Q: An isoleucine in a loop of the response regulator receiver protein from Leptonema sits amid the site this nanobody is modelled to cover. What surrounds it? Here are the sequences, each numbered sequentially, with no antibody numbering scheme.

Target: MQAKFLICDDQKIRVQEIRQFLGANPKYTIVETFTNGREVADWVKRNPGKADVLILDIIMPVMDGYAAFFEIKQADPKLKVYFVSVENSPPLVKELAAQGAVGFSPKPLDRDKFVEKIKQIVGF

Starting nanobody: QVQLQESGGGLVQSGGSLRLSCAASRNISGFQRIGWYRQAPGNQRELVASIFYSGIKFYVDSVKGRFTISRDIAENTVYLQMNSLNPEDTAVYYCKGDTKTDDDTEQYWGKGTQVTVSS

Predicted structure:
């Protein structure tokens, strides 16, 4: 049993941090990483069903994660989207959950809380 | 250094309208997100509305259908049109801009403008 992950964050240090946290589980595979919402949304449109979970930032150049989320849900409704962001206003987090986001972690990311939430989402 | 300046606040009767402006000292197309927040006495500053770089807008439930956020890139200004105002809308309204650096998100706040809605 294996879970395939996408990571989208414009900051290299955040991408590497998330790779490191997910990389501790050998059943997790990082399929691709992206630096803005346009890149990940376009990739998902071309590759529906090729990933299980997207870790997505909100505040990014070119295309924000909020816009990307809606495009992605249209292109691959089965892709689980998990937000990791400095933007943590409760009404926005509630709206993202209502629109089908599977989880949210604020930045700075707590490794143990993040990994535990991911295990709950994927089951391992 | 970016500066944000709000204007357009004031006293208005319930059911009335106001238009807030947030003028930026530099090109607003460089912001990944611009938002309006408000703070009533004794409360935390809370999100009201955002406009993202993409042009997508977000509103909290309490203002949906009554408030409209917009931007004019040529004038470096973001607006909040507030209609059907009620006393619960009384607060200091702040403009906030978010930009990105290589290592962090930088946040810029205006000084605020008072909105008072009388019954």
């Amino acid at each position: 049993m294996q879970a395939k992950f996408l990571i989208c964050d414009d900051q290299k240090i955040r991408v590497q941090e998330i790779r490191q946290f997910l990389g501790a589980n050998p059943k997790y595979t990082i399929v691709e990483t992206f630096t803005n919402g346009r890149e990940v949304a376009d990739w998902v449109k071309r590759n529906p069903g090729k990933a299980d979970v997207l870790i997505l930032d909100i505040i990014m150049p070119v295309m924000d994660g909020y816009a990307a989320f809606f495009e992605i849900k249209q292109a691959d409704p089965k892709l689980k989207v998990y937000f990791v962001s400095v933007e943590n206003s409760p009404p926005l987090v509630k709206e993202l959950a209502a629109q089908g986001a599977v989880g949210f972690s604020p930045k700075p990311l707590d490794r143990d809380k993040f990994v535990e939430k991911i295990k709950q989402i994927v089951g391992f | 250094q970016v500066q944000l300046q709000e204007s357009g606040g004031g006293l208005v009767q319930s059911g009335g309208s106001l238009r807030l402006s947030c003028a930026a000292s530099r090109n607003i197309s460089g912001f990944q997100r611009i938002g309006w927040y408000r703070q009533a006495p004794g409360n935390q500053r809370e999100l009201v509305a955002s406009i993202f770089y993409s042009g997508i807008k977000f509103y909290v439930d309490s203002v949906k259908g009554r408030f409209t956020i917009s931007r004019d890139i040529a004038e470096n200004t973001v607006y909040l049109q507030m209609n059907s105002l009620n006393p619960e809308d009384t607060a200091v309204y702040y403009c906030k801009g978010d930009t990105k650096t290589d290592d962090d998100t930088e946040q810029y706040w205006g000084k605020g403008t008072q909105v008072t809605v009388s019954s």

A: That residue is the target's Ile59, in a hydrophobic stretch from Ile58 to Met63, flanked by Asp57 and Asp64. The site also includes Asp10, Gln11, Tyr66 and several residues from Val86 to Glu95. All structures and outcomes here are computed predictions, not measurements. Each round is compared with the template, the best design so far.

Q: Is binding lower or higher after D103Y in the nanobody's CDR3?

A: Neither; it is predicted to be essentially the same. Asp103 only grazes the target's Gln11, and tyrosine merely brushes Gln11 and Ile13, probably too lightly to matter. The template stays.

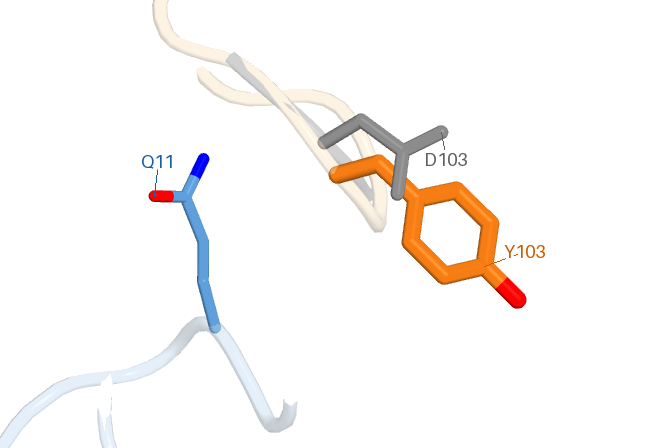
D103Y beside target Gln11, with the old side chain gray, the new one orange and the target's residues blue. The close-ups each come from a single predicted structure, whose polar contacts are dashed; the text goes by what most predictions agree on, which may be fewer bonds.

Q: Could D104Y weaken the interaction?

A: Unlikely; predicted binding stays similar, so Asp104 remains. Both residues hydrogen-bond to the target's Gln11 through their backbone, which may explain why the side chain makes little difference.

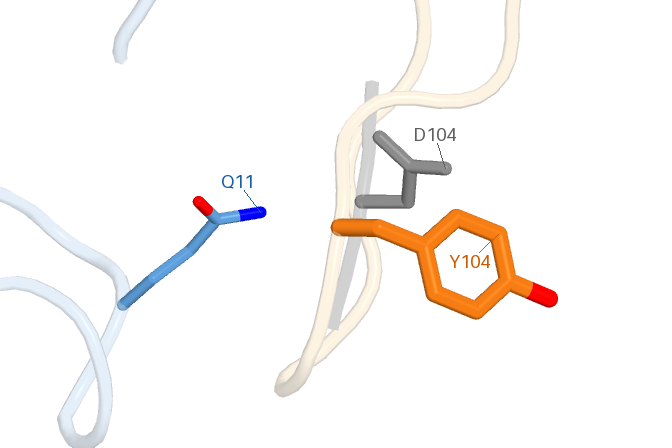
D104Y beside target Gln11.

Q: True or false: F58Y would outperform the template.

A: False, it is predicted to underperform, and Phe58 stays. This CDR2 ring rests against the target's Tyr66, Pro91, Leu92 and Glu95. Tyrosine adds only a hydroxyl, which may be hard to accommodate there, but the variant cannot be placed reliably, so its contacts are unknown.

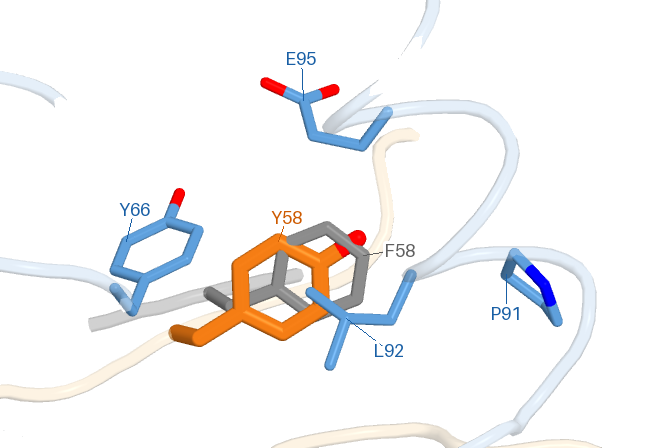
F58Y with target Tyr66, Pro91, Leu92 and Glu95.

Q: Is binding lower or higher after F52R?

A: Much lower in the prediction, so Phe52 stays. From CDR2, it lies against the target's Ile58, Asp64 and Tyr66. Arginine might seem a partner for that aspartate, but no dependable binding geometry emerges. Plausibly, a flexible, charged chain cannot replace the ring's packing.

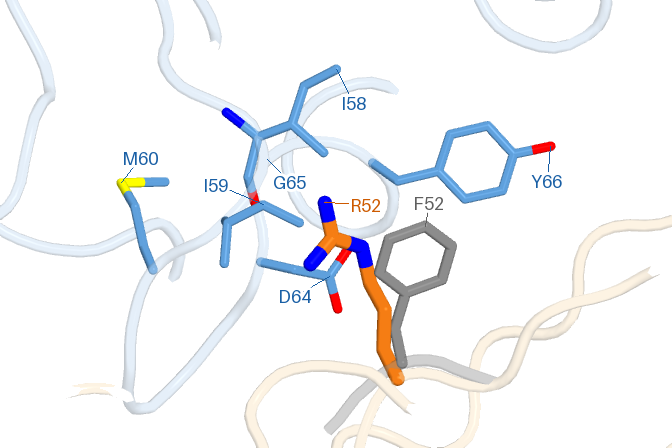
F52R laid onto the earlier design's pose, with target Ile58, Ile59, Met60, Asp64, Gly65 and Tyr66.

Q: Could Q32L in CDR1 weaken the interaction?

A: Unlikely; it is expected to strengthen it, and this variant becomes the template. Leucine touches the same target residues as glutamine: Ile59, Met60 and Pro61. All are nonpolar, so a hydrocarbon probably suits them better than an amide. The binder's Tyr53 also gains contact with target Pro61, and its Lys100 with target Gln11.

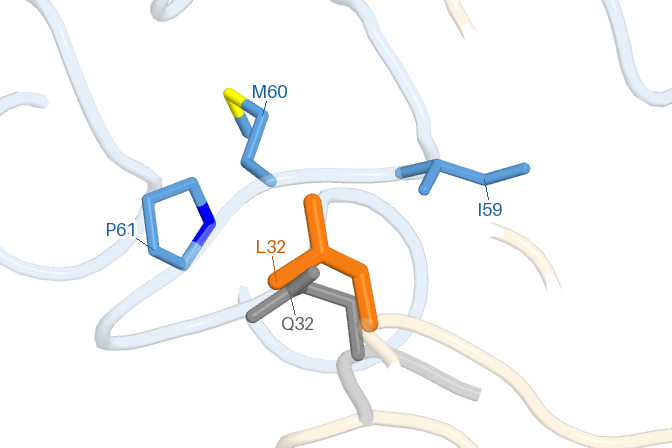
Q32L with target Ile59, Met60 and Pro61.

Q: True or false: D104L would outperform this new template.

A: False, the two are predicted to tie, and Asp104 is kept. As with tyrosine, the backbone hydrogen bond to the target's Gln11 persists, and the new side chain finds no additional partner.

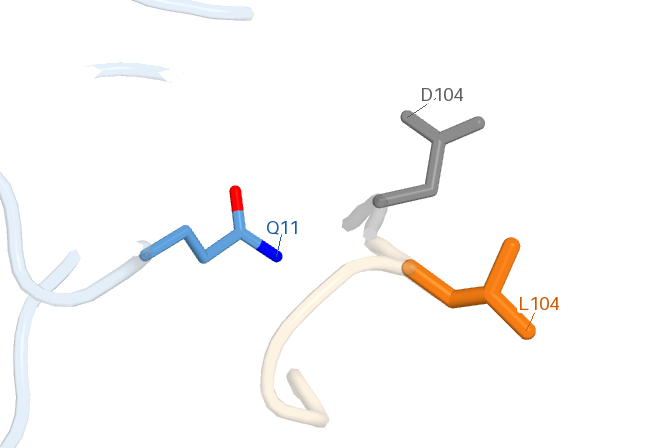
D104L beside target Gln11.

Q: Is binding lower or higher after D98T in CDR3?

A: Higher, as modelled, so Thr98 joins Leu32 in the template. Both aspartate and threonine lean on the target's Ile59, so the contacts alone don't explain the gain. A neutral side chain with a methyl group may be a better neighbor for isoleucine. Removing the charge could also help, since Asp98 lies near the target's Glu87 in the starting design.

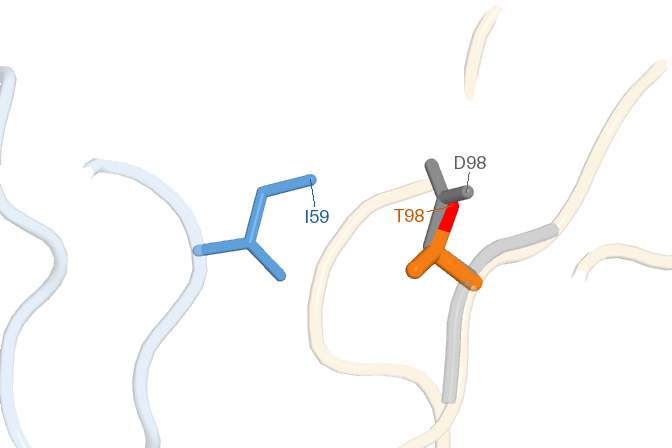
D98T beside target Ile59.

Q: Could S54D in CDR2 weaken the interaction?

A: Yes, the prediction is that it does, so Ser54 stays. Serine hydrogen-bonds to the target's Asp64 through both backbone and side chain. Aspartate touches target Met63 and bonds to the backbone of Asp64, but brings two negative charges together, a likely penalty. The binder's Phe52 also loses contact with target Tyr66.

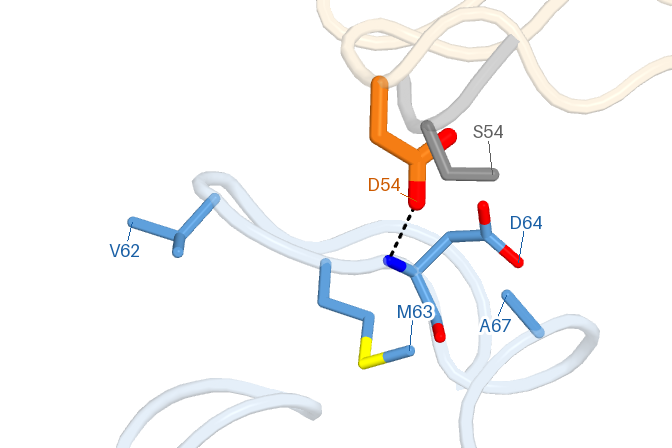
S54D with target Val62, Met63, Asp64 and Ala67.

Q: True or false: T101D would bind better than the template.

A: False, the computed result is a tie, and Thr101 remains. This CDR3 position hydrogen-bonds to the target's Gln11 through its main chain, which aspartate does too.

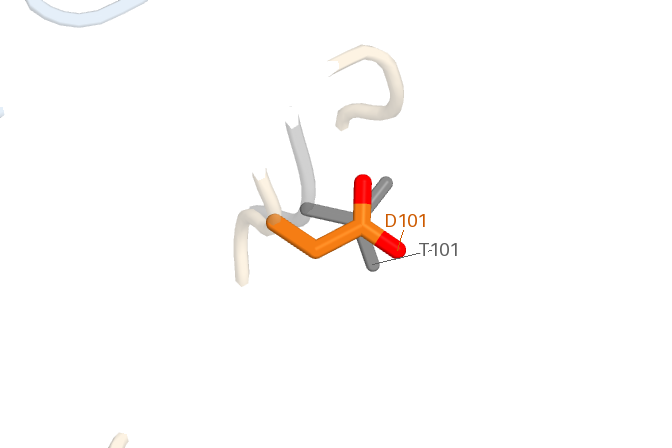
T101D, with no target residue close enough to be drawn.

Q: Is binding lower or higher after D102Y?

A: Neither; it is expected to be about the same, leaving the template unchanged. Asp102 in CDR3 skims the target's Gln11 and Ile13. Tyrosine reaches Lys12 as well, but all these contacts are glancing.

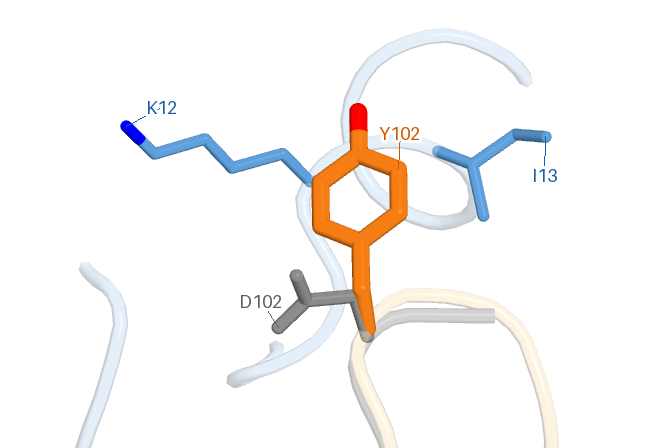
D102Y with target Lys12 and Ile13.

Q: Could L32P weaken the interaction?

A: Yes, weaker binding is predicted, and Leu32 stays. Proline still meets the target's Ile59 and Met60 but no longer reaches Pro61. Covering less of that hydrophobic patch is a likely cost, and proline's ring may also constrain CDR1 unfavorably.

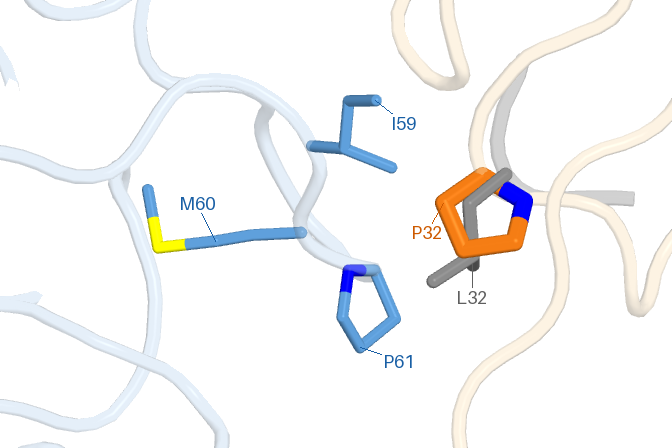
L32P with target Ile59, Met60 and Pro61.

Q: True or false: Y53F in CDR2 would outperform the template.

A: False, they come out level in the prediction, so Tyr53 is retained. Either ring sits against the target's Pro61 and Val62, suggesting that the hydroxyl contributes little.

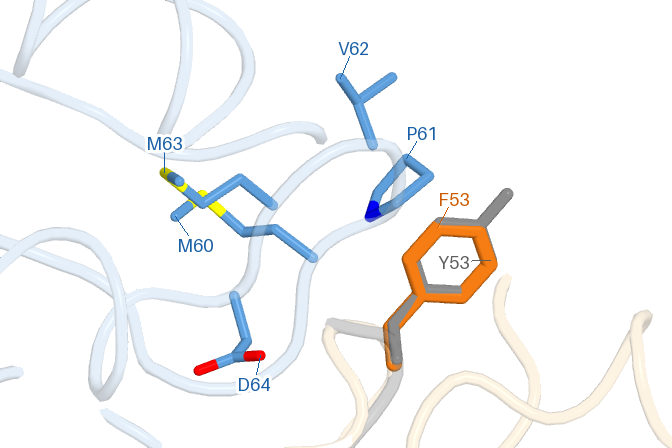
Y53F with target Met60, Pro61, Val62, Met63 and Asp64.

Q: Is binding lower or higher after L32E?

A: Lower, as computed, so the template keeps leucine. Glutamate still contacts the target's Ile59, Met60 and Pro61, but a charge against that nonpolar surface probably gives up water without compensation. The binder's Lys100 also loses its packing against target Asp10.

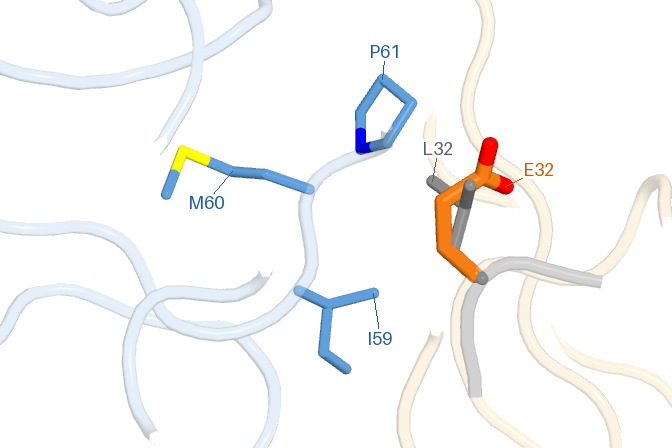
L32E with target Ile59, Met60 and Pro61.

Q: Could D103Y weaken the interaction now that the template carries Q32L+D98T?

A: Unlikely; modelled binding again stays similar, and Asp103 remains. Both side chains only skirt the target's Gln11 and Ile13, so the position still looks peripheral.

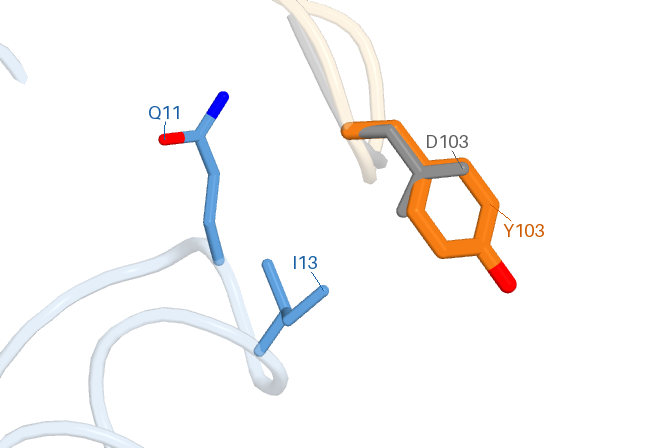
D103Y with target Gln11 and Ile13.

Q: True or false: D102E would outperform the template.

A: False, a tie is expected, and Asp102 stays. The longer acid keeps the charge and a faint contact with the target's Gln11, while brushing Lys12 in place of Ile13. No salt bridge to that lysine appears.

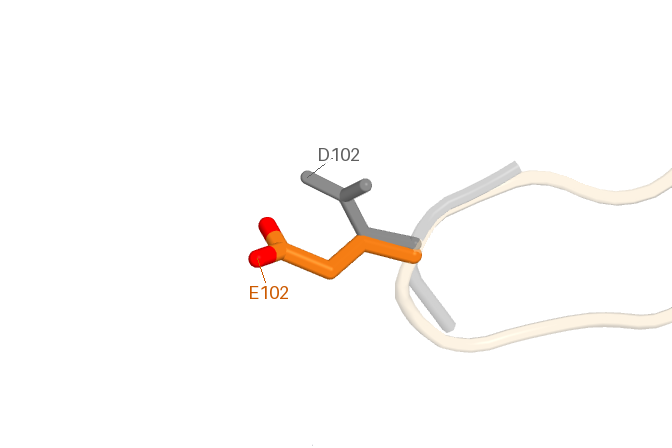
D102E, with no target residue near enough to be shown.

Q: Is binding lower or higher after I56T in CDR2?

A: Higher, by prediction, and the change enters the template. Isoleucine rests on the target's Tyr66 and Ala67. Threonine keeps both contacts and adds packing and a hydrogen bond to target Asp64, so it seems to suit this boundary between nonpolar and charged surface. That apparently outweighs losses elsewhere: binder Phe52 leaves target Tyr66, binder Phe58 leaves target Pro91, and binder Ser54 loses its backbone bond to Asp64.

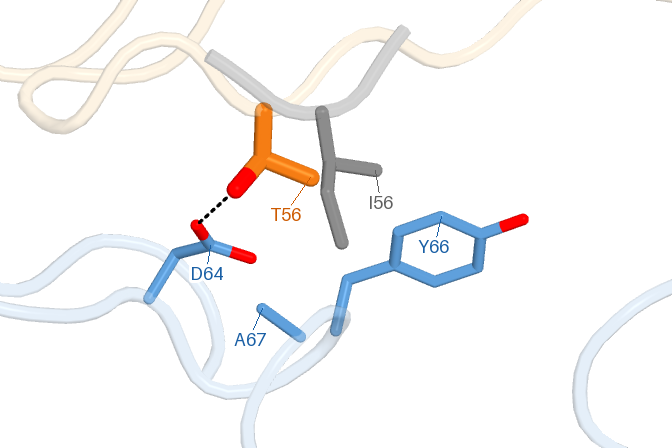
I56T with target Asp64, Tyr66 and Ala67.

Q: Which design is best overall?

A: The one carrying Q32L+I56T+D98T. It is predicted to bind far better than the starting nanobody, and its interface is modelled with confidence.

Final nanobody: QVQLQESGGGLVQSGGSLRLSCAASRNISGFLRIGWYRQAPGNQRELVASIFYSGTKFYVDSVKGRFTISRDIAENTVYLQMNSLNPEDTAVYYCKGTTKTDDDTEQYWGKGTQVTVSS

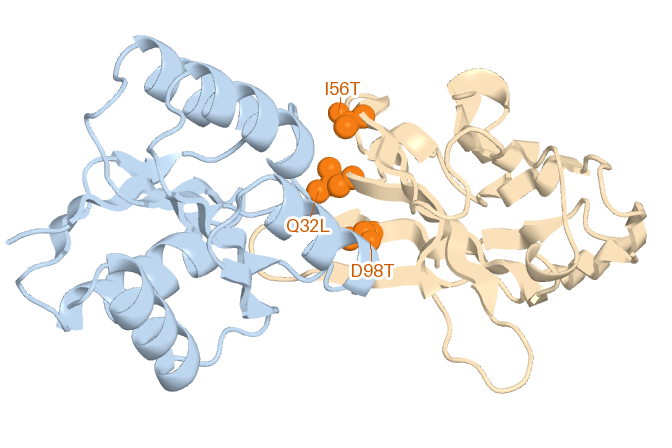
The whole final complex, with the target pale blue, the binder pale orange and the side chains of Q32L+I56T+D98T as orange spheres.

Q: What does this target want from a binder?

A: The predictions favor uncharged side chains over its hydrophobic loop: leucine at binder position 32, spanning target Ile59 to Pro61, and threonine at 98, against Ile59. In CDR2 they favor phenylalanine at 52 and 58, accept either tyrosine or phenylalanine at 53, and prefer threonine at 56, where it can both pack and hydrogen-bond to target Asp64.

Around that core, the modelled binder pairs Arg33 with target Glu87, and Lys100 with target Asp10 and Asp57, though no round tests those salt bridges. The changes at binder positions 101 to 104, where contacts are glancing or made by the backbone, leave predicted binding about the same. The binder substitutions that the predictions argue against are glutamate or proline at 32, arginine at 52, tyrosine at 58, and aspartate at 54, next to the target's own Asp64.